Editing a nanobody against a halobacterial HEAT repeat protein

The target is a HEAT repeat domain-containing protein from Halobacteria: MSSPRSLFRTVVNKNAPHETRKAAIGELAEIDATTQLRVIVVADGLTGSVRRNALNALGRCRATRELGALVDDASLPTALRERADQLR

The starting nanobody, numbered sequentially along its chain, is: QVQLVESGGGMVQPGGSLRLSCAASGFTFSKSFMSWVRRAPGKGPEWVSDIYGAASLTYYADSVKGRFTISRDNAKNTLYLQMNSLKPEDTALYYCVKIGIDDYGGSDSWGQGTQVTVSS

All structures and binding outcomes here are computed rather than measured.

Q: The starting nanobody is the first reference. Its S32, in CDR1, makes no stable contact with the target. What does S32A do?

A: The edit is predicted to be neutral and is not kept. Alanine makes no stable contact either, so the hydroxyl seems dispensable.

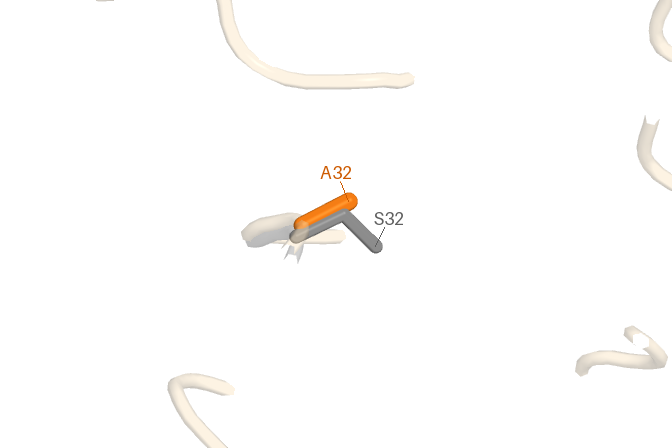
S32A has no target residue near enough to draw; close-ups show old side chains in gray, new ones in orange and target residues in blue. Only one of the repeated predictions is pictured each time, with dashes for its possible hydrogen bonds; the text follows the consensus of the predictions, so the two can differ.

Q: D50 in CDR2 forms a salt bridge with target R5. D102 in CDR3 forms another with target R21, lies against L46 and T47, and hydrogen-bonds to the T47 backbone. How does D50F with D102S fare?

A: This mutant is predicted to bind far worse, and it cannot be placed reliably on the target. Removing the acidic partners of both arginines is a likely cause, though neither edit is tested alone.

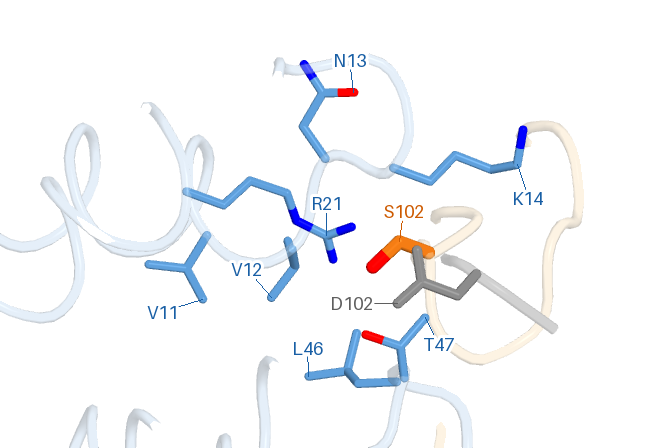
D102S, overlaid on the reference pose, with target V11, V12, N13, K14, R21, L46 and T47.

Q: Y52 in CDR2 rests against F8 on a target helix. What follows from Y52M?

A: It is predicted to impair binding. Methionine still reaches target F8, but a flexible chain probably fits that ring less well than a flat aromatic side chain does.

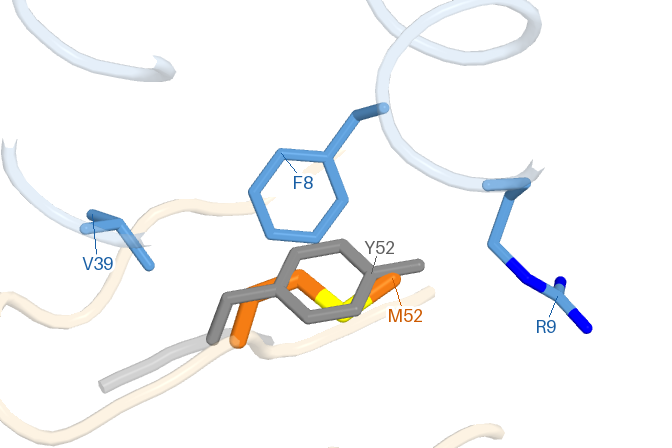
Y52M with target F8, R9 and V39.

Q: G105 in CDR3 just grazes target K14. What is the effect of G105S?

A: Predicted binding is about the same, and the reference stands. Serine also only grazes K14. Hydrogen bonds appear from the binder's D102 backbone to the target's G45 backbone, and from the binder's Y104 backbone to target K14, with no evident benefit.

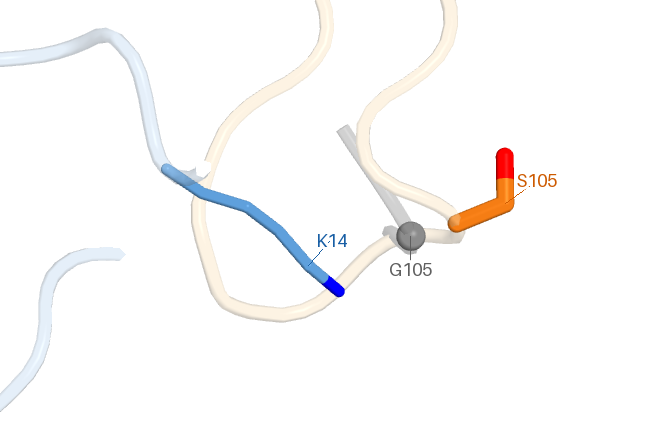
G105S with target K14.

Q: L57 in CDR2 sits against target F8, Q36 and V39, while binder D102 engages target R21, L46 and T47. What happens with L57I and D102G together?

A: The pair is predicted to be strongly deleterious. I57 touches target T35, Q36 and V39 but misses F8, and G102 has only a backbone hydrogen bond with target V12. Among other shifts, binder D103 takes over the salt bridge with target R21. That apparently cannot make up for the lost contacts, though either edit could be responsible.

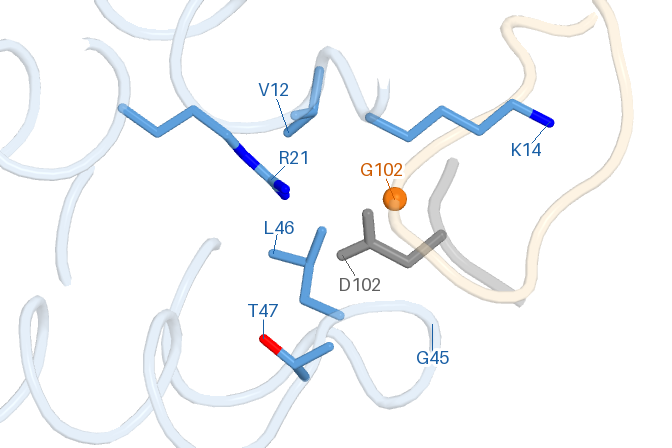
D102G with target V12, K14, R21, G45, L46 and T47.

Q: F29 in CDR1 has no lasting target contact, and S56 in CDR2 only brushes target V39. How does F29I with S56G compare?

A: The mutant is predicted to bind better and becomes the reference. Neither new residue holds a target contact, and binder K31 loses its packing and salt bridge with target D44, so the contacts do not explain the gain. Either edit might alter loop shape.

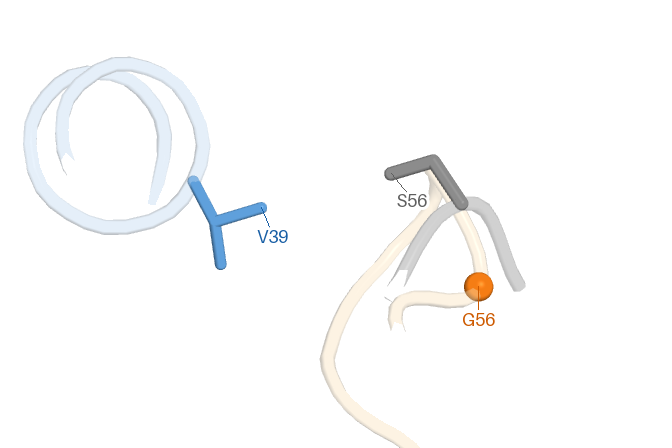
S56G with target V39.

Q: Binder L57 nestles among target F8, Q36 and V39. What does L57F do?

A: It is predicted to impair binding severely, and no dependable bound arrangement emerges. The ring may be too bulky or rigid for the space leucine fills between the target helices.

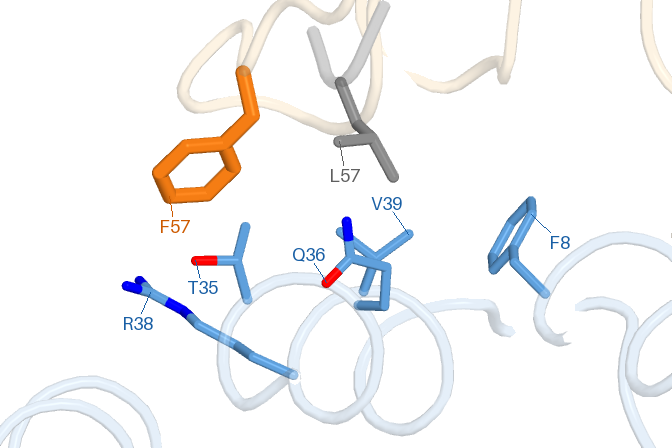
L57F with target F8, T35, Q36, R38 and V39.

Q: Y59 in CDR2 lies against target R5 and hydrogen-bonds to target Q36. How does Y59Q fare?

A: This mutant is predicted to bind much worse, and its position on the target is uncertain. Glutamine can form hydrogen bonds, but it probably lacks the nonpolar surface needed to lie along the arginine.

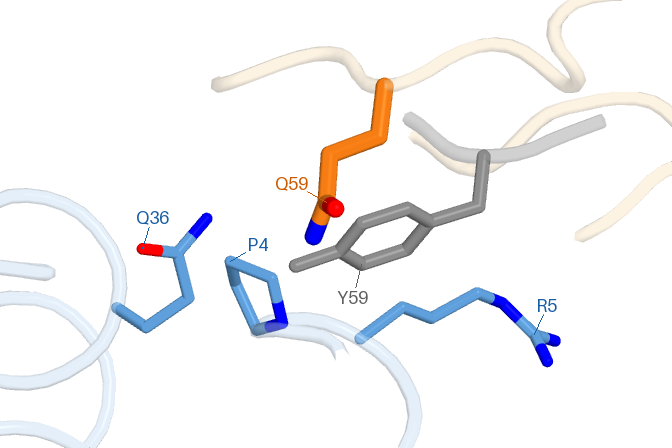
Y59Q with target P4, R5 and Q36.

Q: I99 in CDR3 presses against target R9. What comes of I99H?

A: The edit is predicted to be highly deleterious. Histidine still touches R9, so the contacts alone do not account for the drop. A polar ring may suit this spot less well than a branched hydrocarbon.

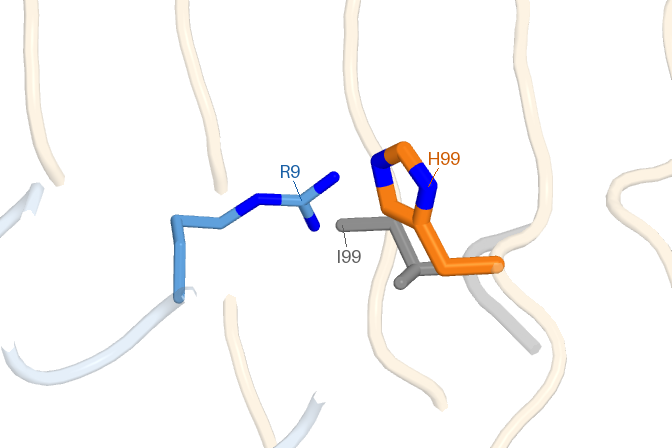
I99H with target R9.

Q: Binder D102 pairs with target R21 and contacts L46 and T47, while binder G105 skims target K14. What is the result of D102N with G105D?

A: Together they are predicted to impair binding. N102 only brushes target K14 and G45, and D105 finds no stable partner. Binder D103 picks up target R21 and L46, while binder L57 loses target F8 and V39. Moving the charge along the loop may shift the whole fit, although the two edits cannot be separated.

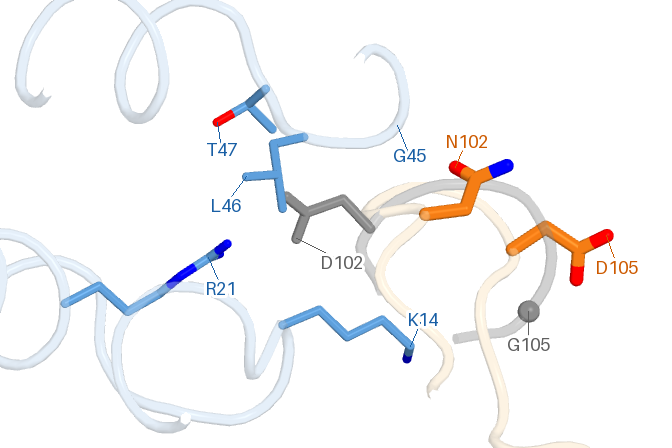
D102N and G105D with target K14, R21, G45, L46 and T47.

Q: Binder Y59 contacts target R5 and Q36. What about Y59K?

A: The mutant is predicted to bind far worse, with no trustworthy placement on the target. Lysine removes the ring's packing surface and would put a positive charge beside R5, both plausible penalties.

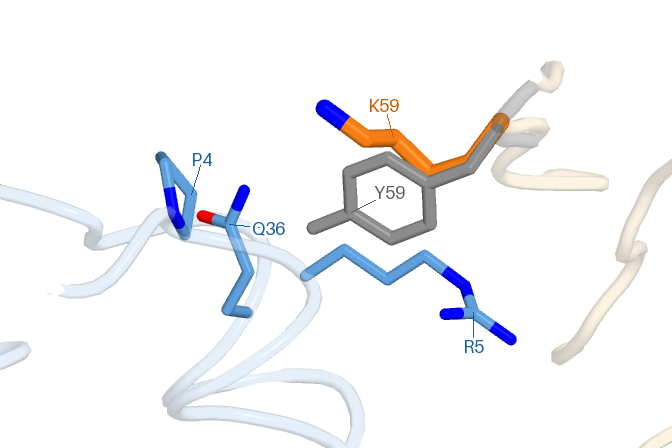
Y59K, overlaid on the reference pose, with target P4, R5 and Q36.

Q: Y104 in CDR3 has no consistent contact with the target. What does Y104S do?

A: It is predicted to be beneficial and is carried into the reference. Serine has no consistent contact either, leaving the gain unexplained. A smaller side chain might help the neighboring CDR3 residues settle against the target.

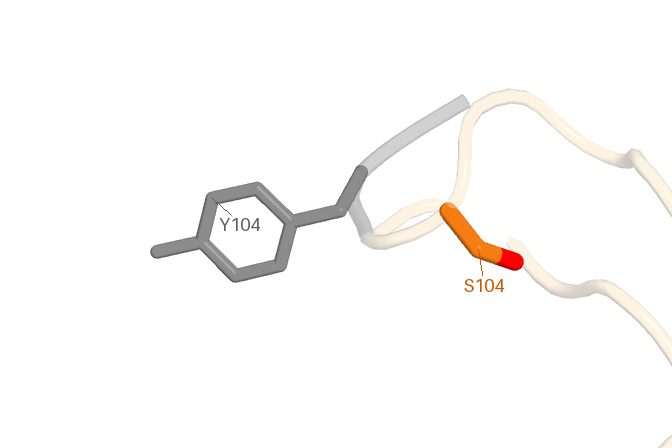
Y104S, with no target residue near enough to draw.

Q: A55 in CDR2 lightly touches target V39. How does A55L fare?

A: The edit is predicted to improve binding, and this mutant becomes the reference. Leucine rests against target R38 and V39. Its longer side chain probably buries nonpolar surface on this helix that alanine can hardly reach.

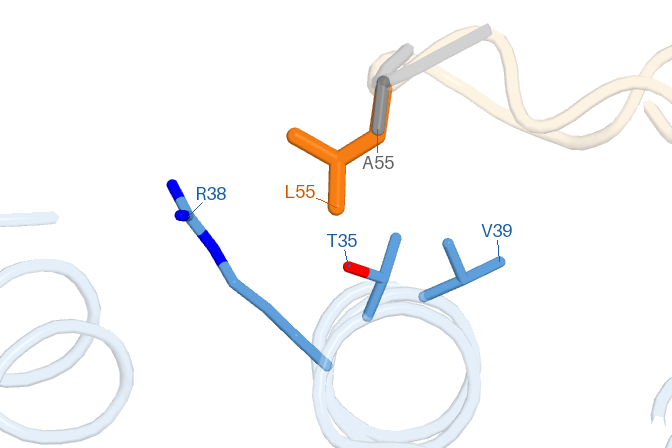
A55L with target T35, R38 and V39.

Q: In this reference, binder Y52 contacts target F8 and R9, and I101 in CDR3 contacts target V12, G45 and L46. What happens with Y52F and I101P?

A: The combination is predicted to bind much worse. F52 retains both partners, but P101 keeps only target G45, whose backbone hydrogen bond moves from binder D103 to D102. Proline may cost packing and distort CDR3, though the missing tyrosine hydroxyl could also matter.

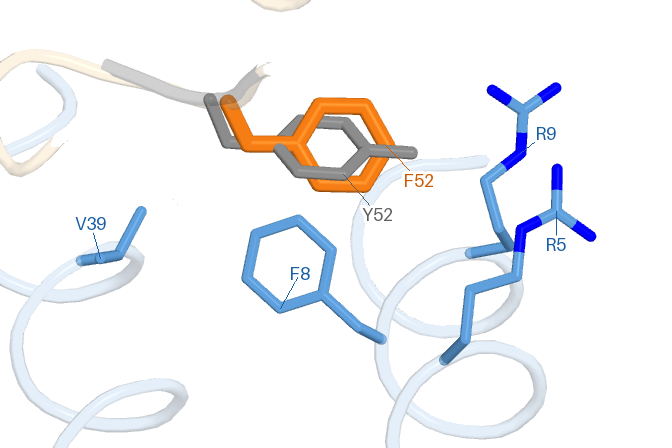
Y52F with target R5, F8, R9 and V39.

Q: Binder Y52 lies against target F8 and R9. What is the effect of Y52T?

A: It is predicted to be strongly deleterious, and no reliable complex results. Threonine is probably too short to replace the ring, which fits the milder predicted loss with the longer methionine.

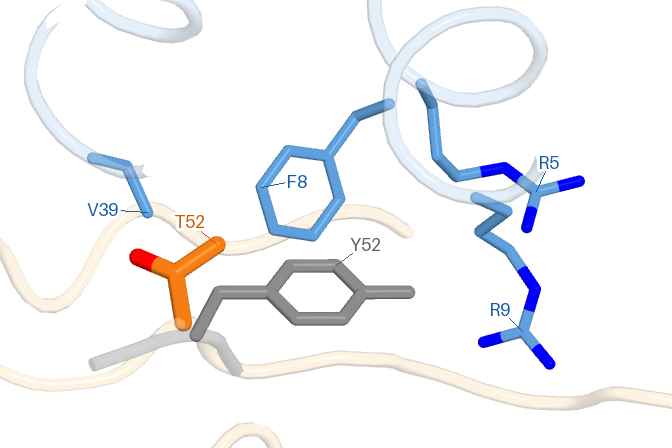
Y52T with target R5, F8, R9 and V39.

Q: Binder Y59 provides packing for target R5 and a hydrogen bond for target Q36. How does Y59L compare?

A: This mutant is predicted to bind worse. Leucine keeps the R5 contact but loses the hydrogen bond. Binder Y52 loses target R9, which forms a salt bridge with binder D108, and binder L55 and L57 gain target V42 and T35, respectively. The retained nonpolar packing may explain why leucine costs less than glutamine or lysine.

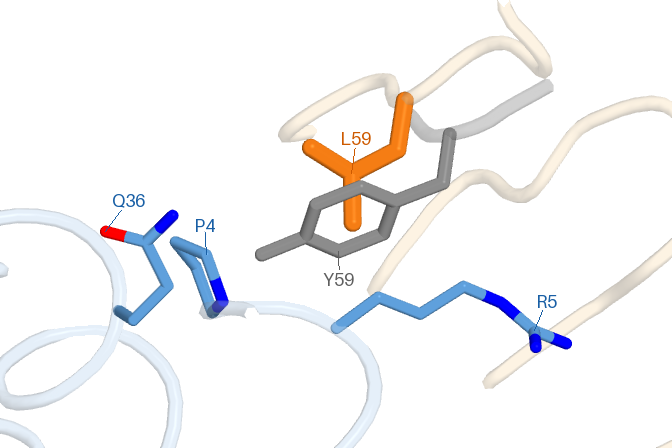
Y59L with target P4, R5 and Q36.

The best design carries F29I, A55L, S56G and Y104S. It has a confidently modelled interface and is predicted to bind far better than the starting nanobody. Its sequence is: QVQLVESGGGMVQPGGSLRLSCAASGFTISKSFMSWVRRAPGKGPEWVSDIYGALGLTYYADSVKGRFTISRDNAKNTLYLQMNSLKPEDTALYYCVKIGIDDSGGSDSWGQGTQVTVSS

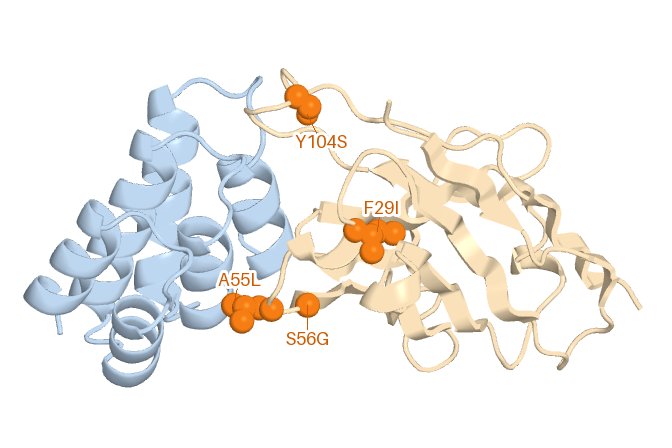
The final complex, with the target pale blue, the binder pale orange and side chains that differ from the start as orange spheres.

On the target's helices, the predictions favor closely fitted aromatic and aliphatic side chains. These are binder Y52 against target F8 and R9, binder Y59 against target R5 and Q36, binder L57 against target F8, Q36 and V39, and binder I99 against target R9. Leucine at binder position 55 extends this patch over target R38 and V39. Binder F33 and W47 also contribute contacts but are untested.

The favored designs also keep binder D50 and D102 as acids facing target R5 and R21, with binder I101 and the D103 backbone against the target loop around G45. The evidence for positions 50, 101 and 102 comes only from paired edits. Outside the stable contacts, the predictions favor serine at binder position 104, and I29 together with G56. They disfavor replacing either interface tyrosine, putting phenylalanine at 57 or histidine at 99, and combinations that remove the acid at 102 or put proline at 101.